How does a binder grip a surface where oily side chains lie among charged ones? It has to cover the hydrophobic groups without stranding nearby lysines and glutamates away from water or a partner. That is the problem on this largely helical face of a RelE/ParE family toxin, from a type II toxin-antitoxin system of Bacillales.

Target: MYDIKFASKRVEKEMKSFSKDEIKMIEEAMNILSKNPRPANLDFGSVNRCTDVKRIKAKRLRVFYMIDDKNAVVQIGKIENRDSHCYGKDPRTWFQSRVC

Starting nanobody: QVQLQESGGGLVQPGGSLRLSCAASGRFFFFYDASWFRQAPGKEREFVATAEAFGDKTFYADSVQGRFTVSRDNAKNTVYLQMNSLKPEDTAVYYCAIARHSNRGRRYDYWGQGTQVTVSS

Co-folded model of the target and the binder:
Amino acid sequence: MYDIKFASKRVEKEMKSFSKDEIKMIEEAMNILSKNPRPANLDFGSVNRCTDVKRIKAKRLRVFYMIDDKNAVVQIGKIENRDSHCYGKDPRTWFQSRVC
Amino acid sequence: QVQLQESGGGLVQPGGSLRLSCAASGRFFFFYDASWFRQAPGKEREFVATAEAFGDKTFYADSVQGRFTVSRDNAKNTVYLQMNSLKPEDTAVYYCAIARHSNRGRRYDYWGQGTQVTVSS
């Protein structure tokens, strides 16, 4: 089973903006990732031009993360609701270790 | 389902201190605001303190401000209440409660069974 962690304090603080239903969707997605960090049934893939960063969709949510198989950790770098117009930022800024 | 278990209650002299713990079963405790309530016999349950999810905000009832400190350890799925300068008026059953975080209000989803705190000579 994988441990789920936030990659930064920024991501943790961003969680404050979500509704209770959205937090529930995020919790369910994280539970799925903890059992299987590559869930094919959630549109699993890598981010274009940054294949170290993984992506899933859960309803209106998109979750961007890195997988550390050696330590069984998933680091959540960004969560966005599709209805919010989050313009892309460089995924390399979402994580503290070098990516991409 | 989340189950909450309080501990650390007991008998203490006036002016003494106690530290309450509330351990949450299940996963992803960090999604939840965690609060303490108390109820003395014949009185309504009253709010004591809150440690919000996601960040460092805490809130206190006026009657405990400056004497009690709420804190949380998300790695241990635990919320704490440090109670200092205890008074006989603090005698009550203390309950922890958690609410999945929301940007719109707070409704507690789970409650513990309570732990007795008695402040008496």

Nothing here is measured: all structures and effects on binding are a model's predictions. Numbering runs sequentially along each chain, not by an antibody scheme. Replacements are always in the binder, and each mutant is built from and compared with the incumbent, the best design so far.

## Serine at 27, glutamine at 54

What do R27S and F54Q do together?

Prediction: They are predicted to impair binding severely, leaving no reliable pose. In the incumbent, Arg27 in CDR1 hydrogen-bonds to target Ser34, while Phe54 in CDR2 rests against target Phe6, Glu12, Met15, Lys16 and Ile23. Glutamine probably suits that partly oily patch poorly, though either replacement could be responsible.

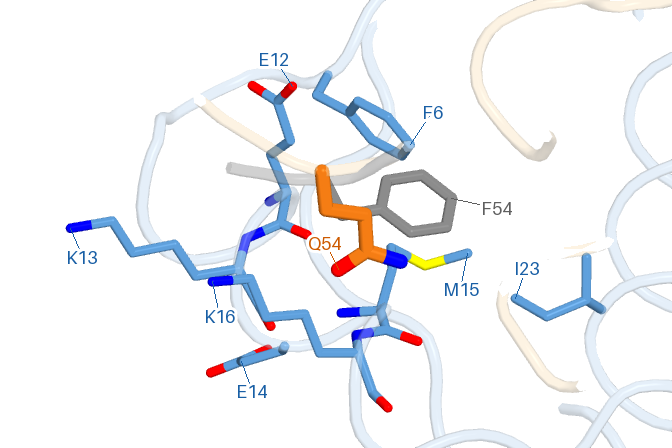
F54Q overlaid on the earlier pose, with the old side chain gray, the new one orange and target residues, including Phe6, Met15 and Ile23, blue. The close-ups each come from a single predicted structure, whose polar contacts are dashed; only those that persist from model to model count as bonds in the text.

## Glycine at 32, glutamate at 109

How does Y32G with D109E fare?

Prediction: Binding is predicted to be greatly impaired, with no dependable placement. Tyr32 in CDR1 only grazes target Glu27, and Asp109 in CDR3 forms a salt bridge with target Lys20. Glycine may loosen its loop, or the longer glutamate may misplace the charge.

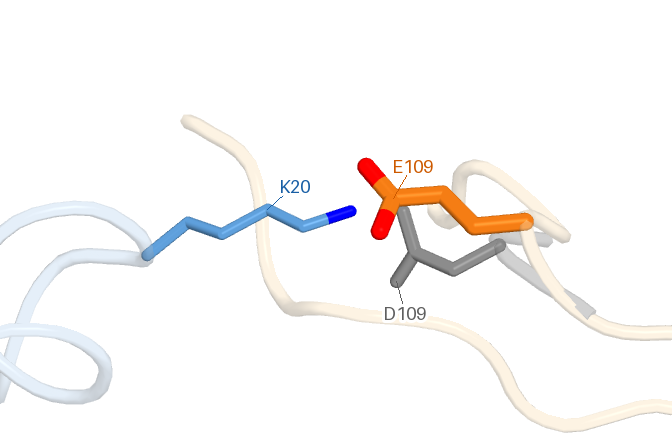
D109E overlaid on the earlier pose, beside target Lys20.

## Isoleucine at 27

What happens with R27I alone?

Prediction: It is predicted to impair binding. Isoleucine cannot make arginine's hydrogen bond to target Ser34 and finds no lasting contact. The pose shifts: binder Phe28 trades target Glu27 and Asn31 for Phe6, and binder Phe30 trades target Met30 for Glu12 and Met15. Arginine may help hold CDR1 in register.

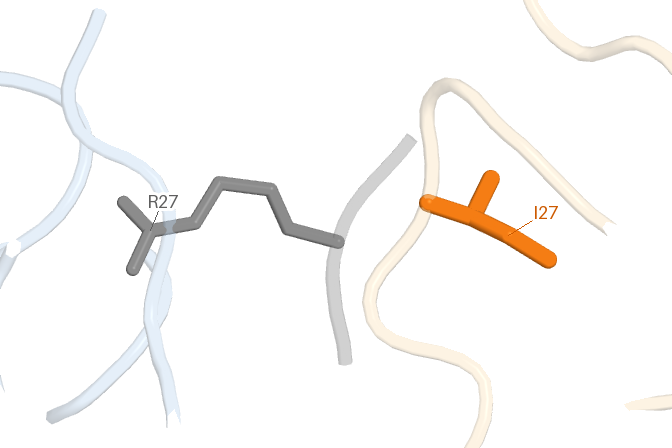
R27I, with the old binder overlaid on the new pose and no target residue near enough to draw.

## Leucine at 103, tryptophan at 109

Can CDR3 take N103L and D109W?

Prediction: The pair is predicted to impair binding heavily, and no convincing pose emerges. The incumbent's Asn103 lies against target Ser17 and Phe18, hydrogen-bonding to their backbone. Leucine has no polar group to offer there, and tryptophan cannot replace Asp109's salt bridge to target Lys20.

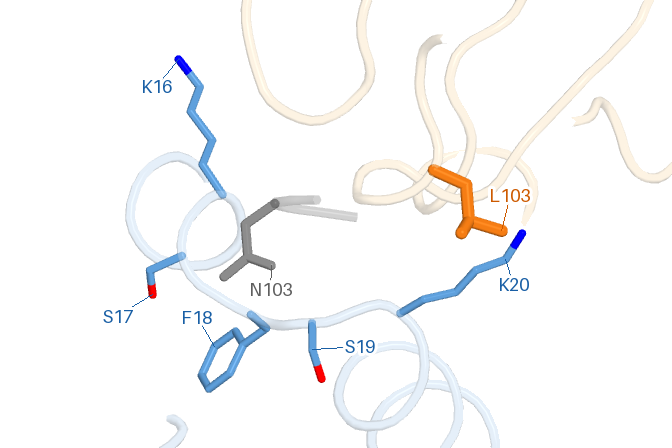
N103L overlaid on the earlier pose, near target Ser17 and Phe18.

## Tyrosine at 54

What does F54Y change?

Prediction: This single replacement is predicted to impair binding drastically, leaving the pose uncertain. It adds only a hydroxyl to the ring that contacts target Phe6, Met15 and Ile23. That polar tip may find neither room nor a partner.

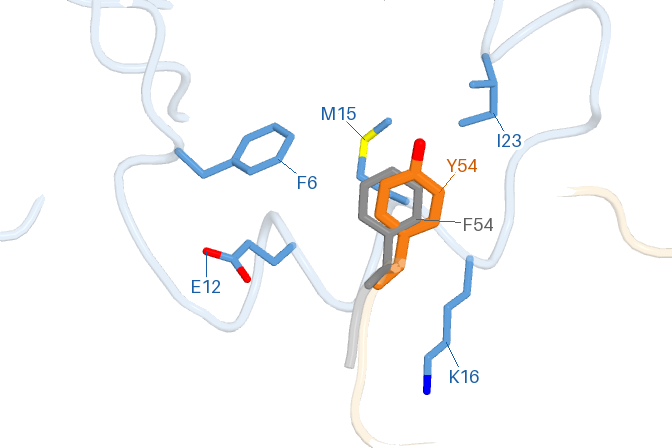
F54Y among target Phe6, Glu12, Met15, Lys16 and Ile23.

## Isoleucine at 31, threonine at 107

What follows from F31I with R107T?

Prediction: The mutant is predicted to improve binding and becomes the incumbent. In CDR1, Ile31 keeps phenylalanine's contacts with target Ile23, Glu27 and Met30 but gives up Met15 and Ile26. In CDR3, Thr107 preserves the backbone hydrogen bond to target Lys20. Binder Phe28 also loses target Glu27, and binder Asn103 loses target Ser17. These contacts do not explain the gain, and neither replacement can be credited alone.

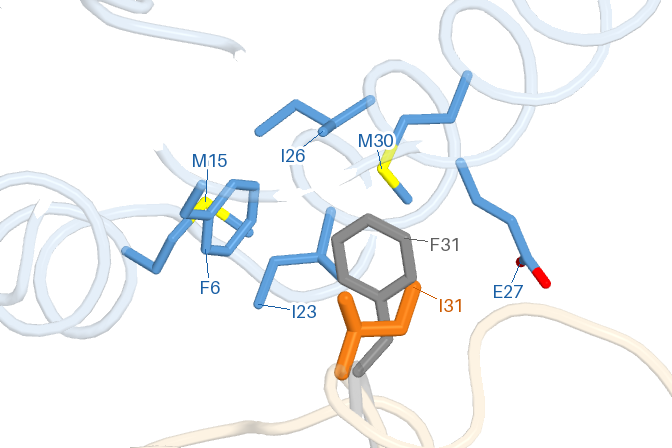
F31I beside target Met15, Ile23, Ile26, Glu27 and Met30.

## Leucine at 28, isoleucine at 101

How do F28L and H101I compare?

Prediction: They are predicted to impair binding sharply, with no trustworthy pose. The incumbent's Phe28 lies against target Ile4, Met30 and Asn31, whereas His101 in CDR3 only brushes target Lys16, Lys20 and Ile23. Losing the broad ring at 28 seems the likelier cause, but it is not tested alone.

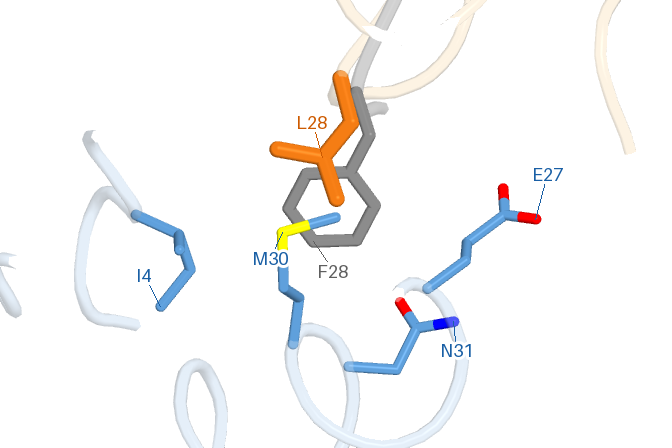
F28L overlaid on the earlier pose, near target Ile4, Met30 and Asn31.

## Serine at 31, tyrosine at 100

What comes of I31S with R100Y?

Prediction: Binding is predicted to be badly impaired, and the pose is unresolved. Serine is too small and polar to cover target Ile23 and Met30 as Ile31 does. Tyrosine lacks the charge with which Arg100 in CDR3 pairs with target Glu27. Either loss could matter.

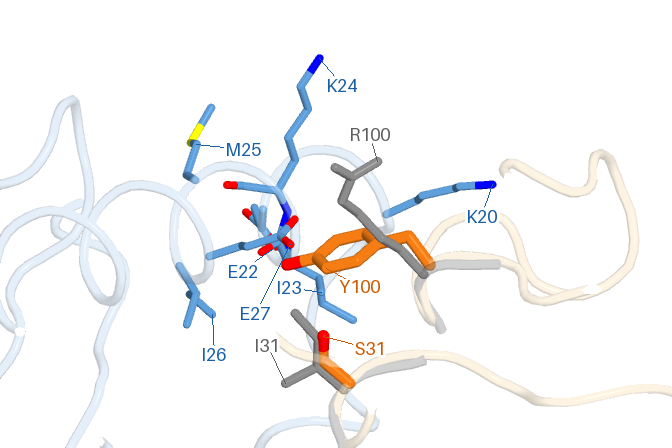
R100Y and I31S overlaid on the earlier pose, near target Ile23, Lys24 and Glu27.

## Serine at 28, phenylalanine at 32

What if CDR1 carries F28S and Y32F?

Prediction: The mutant is predicted to impair binding greatly and has no reliable placement. Serine removes the ring covering target Ile4 and Met30. The incumbent's Tyr32 now rests against and hydrogen-bonds to target Glu27, and phenylalanine lacks the hydroxyl suited to that role.

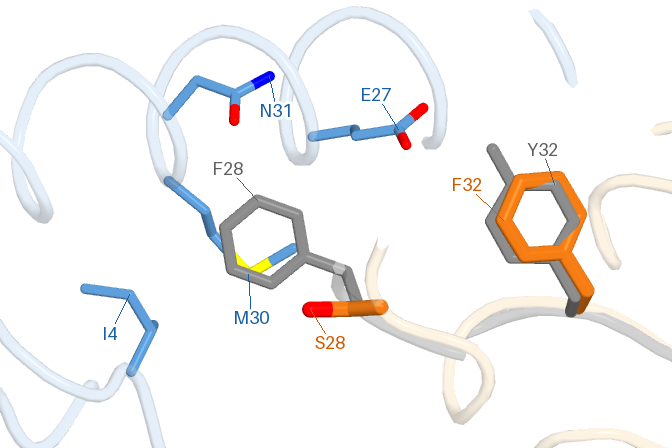
F28S and Y32F overlaid on the earlier pose, near target Ile4, Glu27, Met30 and Asn31.

## Tryptophan at 54, valine at 100

Where do F54W and R100V lead?

Prediction: They are predicted to improve binding, and both carry forward. Trp54 meets the same target residues as the incumbent's Phe54 (Phe6, Glu12, Met15 and Lys16), perhaps covering them more fully. Val100 retains target Ile23 but loses Lys20, Lys24 and the salt bridge to Glu27. Meanwhile binder Arg27 gains target Met1 and Asn31, and binder Ile31 exchanges target Met30 for Met15.

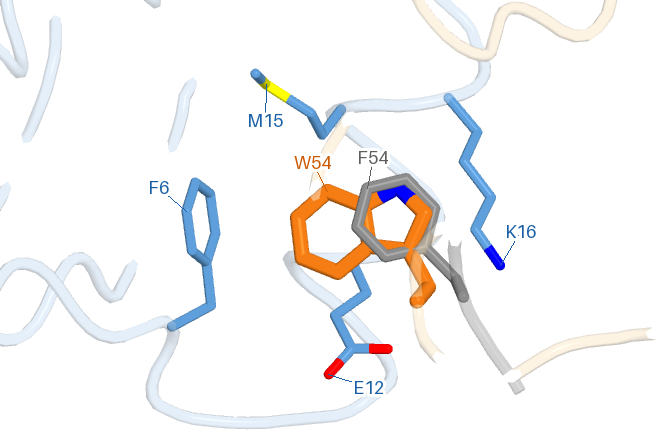
F54W beside target Phe6, Glu12, Met15 and Lys16, with the old binder overlaid on the new pose.

## Arginine at 100

What does the reversion V100R do?

Prediction: It is predicted to improve binding, giving a new incumbent. Arg100 restores the salt bridge to target Glu27, lies along Ile23 and Lys24, and makes a backbone hydrogen bond to Lys20. That apparently outweighs losing the bonds from binder Arg27 to target Asn31 and binder Asp109 to target Lys24. Only F54W now separates this design from the F31I/R107T mutant, so tryptophan is favored in its own right.

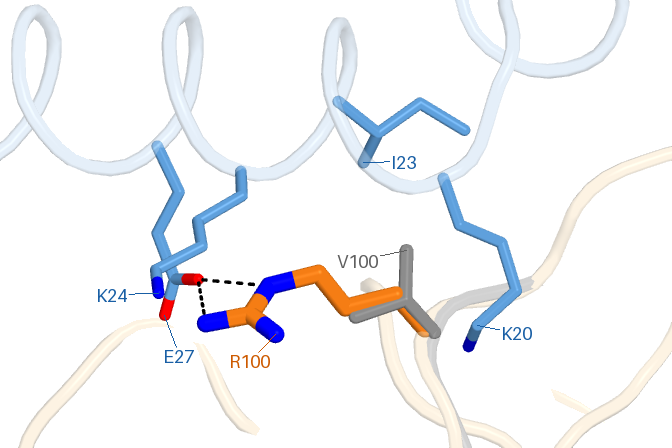
V100R beside target Lys20, Ile23, Lys24 and Glu27.

## Tyrosine at 28, tryptophan at 104

How is F28Y with R104W received?

Prediction: This combination is predicted to impair binding severely, with no credible pose. Tyrosine brings a hydroxyl toward oily target Ile4 and Met30. Tryptophan substitutes a rigid ring for Arg104, which in CDR3 hydrogen-bonds to target Ser17's backbone and lies against Phe18 and Ser19.

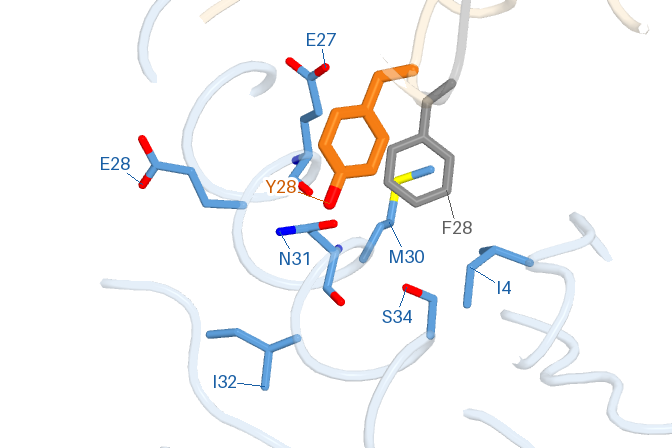
F28Y overlaid on the earlier pose, near target Ile4, Met30 and Asn31.

## Isoleucine at 28, alanine at 101

What about F28I with H101A?

Prediction: Binding is predicted to be strongly impaired, and the placement is doubtful. Branched isoleucine may not reproduce Phe28's flat contact with target Ile4, Met30 and Asn31. Alanine also trims away the ring with which His101 now touches target Lys16.

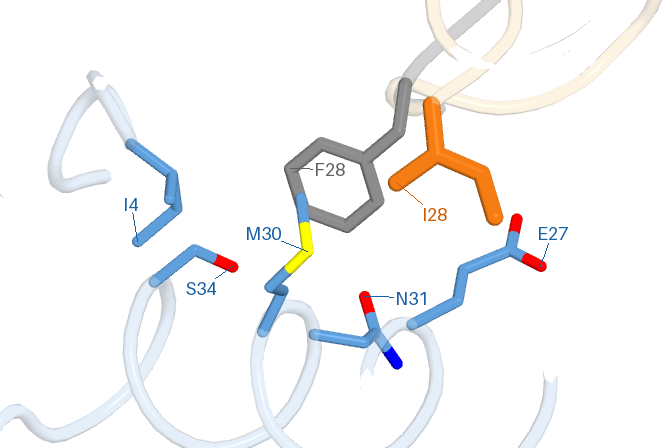
F28I overlaid on the earlier pose, near target Ile4, Met30 and Asn31.

## Phenylalanine at 103

What is the effect of N103F?

Prediction: It is predicted to impair binding greatly. The incumbent's Asn103 sits against target Lys16, joined backbone to backbone by a hydrogen bond, whereas Phe103 merely skims target Ser19. Binder Ser102 loses its hydrogen bond to target Phe18, and binder Arg104 leaves target Phe18 and Ser19. A larger, hydrophobic residue seems to unseat this stretch of CDR3.

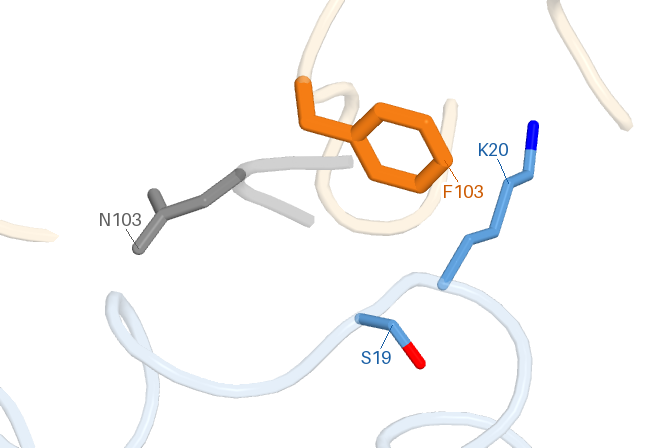
N103F near target Ser19 and Lys20, with the old binder overlaid on the new pose.

## Tyrosine at 104, glutamine at 109

How does CDR3 respond to R104Y and D109Q?

Prediction: Together they are predicted to impair binding heavily, leaving no dependable pose. Tyrosine displaces the flexible arginine beside target Ser17, Phe18 and Ser19, and neutral glutamine cannot form Asp109's salt bridge with target Lys20.

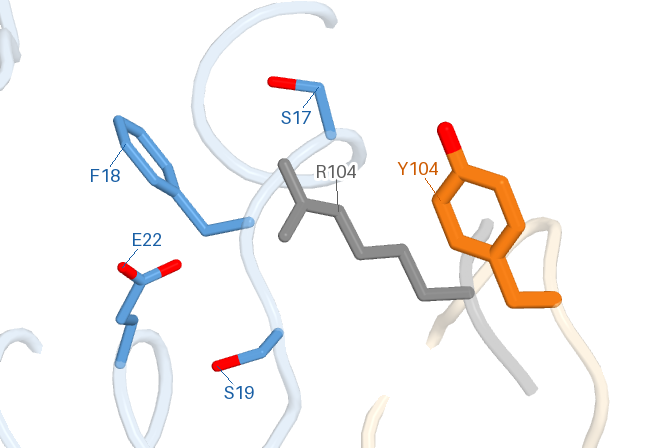
R104Y overlaid on the earlier pose, near target Ser17, Phe18 and Ser19.

## Arginine at 32, tyrosine at 54

What results from Y32R with W54Y?

Prediction: The mutant is predicted to impair binding drastically, and its pose is uncertain. Arginine could in principle pair with target Glu27, but it sacrifices Tyr32's ring, and binder Arg100 already serves that charge. Tyrosine at 54, beside target Phe6 and Met15, is already disfavored on its own.

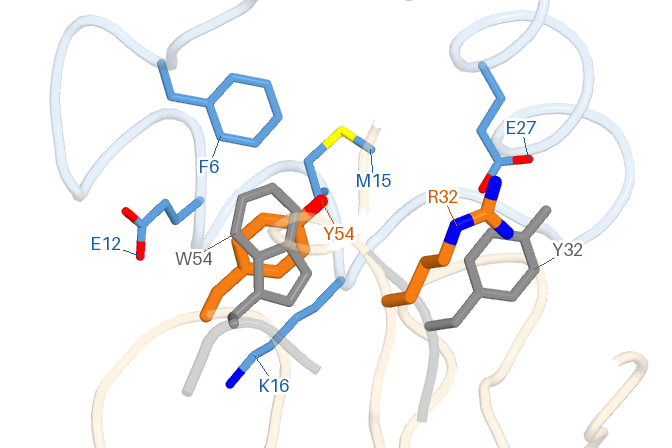
W54Y and Y32R with target Phe6, Glu12, Met15, Lys16 and Glu27.

## Tyrosine at 104

What does R104Y do by itself?

Prediction: It is predicted to impair binding sharply. Tyr104 keeps arginine's contacts with target Ser17, Phe18 and Ser19, yet binder Thr107 and Asp109 both lose their bonds to target Lys20. An aromatic ring here may distort the rest of CDR3 even while its own contacts survive.

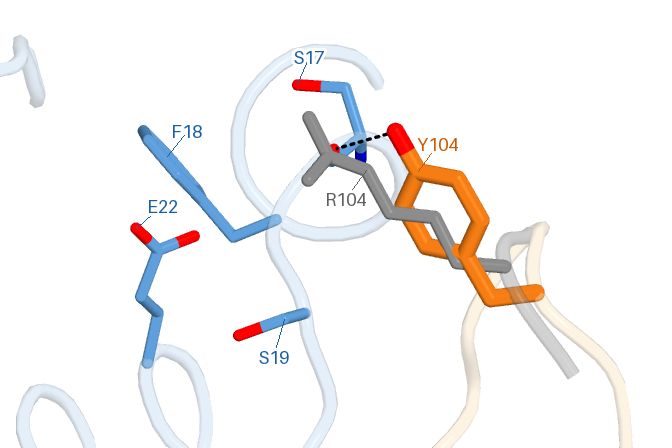
R104Y beside target Ser17, Phe18, Ser19 and Glu22.

## Asparagine at 100, threonine at 105

How do R100N and G105T perform?

Prediction: Binding is predicted to be severely impaired, with no convincing pose. Short, neutral asparagine cannot reproduce Arg100's salt bridge to target Glu27 and offers little to Ile23. Gly105 hardly reaches target Lys20, but threonine could restrict the bend of CDR3.

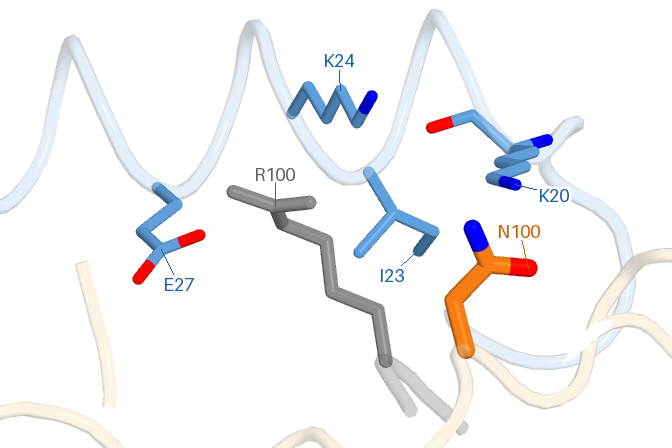
R100N beside target Lys20, Ile23, Lys24 and Glu27.

## What the predictions favor

The best design carries F31I, F54W and R107T. It has a confidently modelled interface and is predicted to bind far better than the starting nanobody.

Final nanobody: QVQLQESGGGLVQPGGSLRLSCAASGRFFFIYDASWFRQAPGKEREFVATAEAWGDKTFYADSVQGRFTVSRDNAKNTVYLQMNSLKPEDTAVYYCAIARHSNRGRTYDYWGQGTQVTVSS

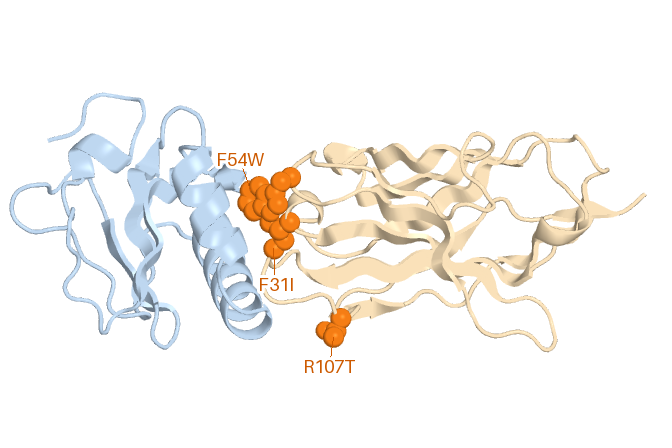
The final complex, with the target pale blue, the binder pale orange and side chains that differ from the start as orange spheres.

The predictions favor aromatic cover for the target's oily patches: tryptophan at binder position 54 over target Phe6 and Met15, and phenylalanine at 28 over target Ile4 and Met30. Tyrosine at 54 is disfavored, as is every mutant altering 28, although each of those carries a second replacement. Ile31 and Thr107 are favored as a pair.

Around those patches, the predictions favor matched polar partners: binder Arg100 and Tyr32 for target Glu27, binder Asp109 for target Lys20, and binder Arg27 for target Ser34. The evidence for Tyr32 and Asp109 comes only from double mutants. Along target Lys16 to Ser19, they favor keeping binder Asn103 and Arg104 and avoiding aromatic replacements, which cost CDR3 hydrogen bonds beyond the altered position.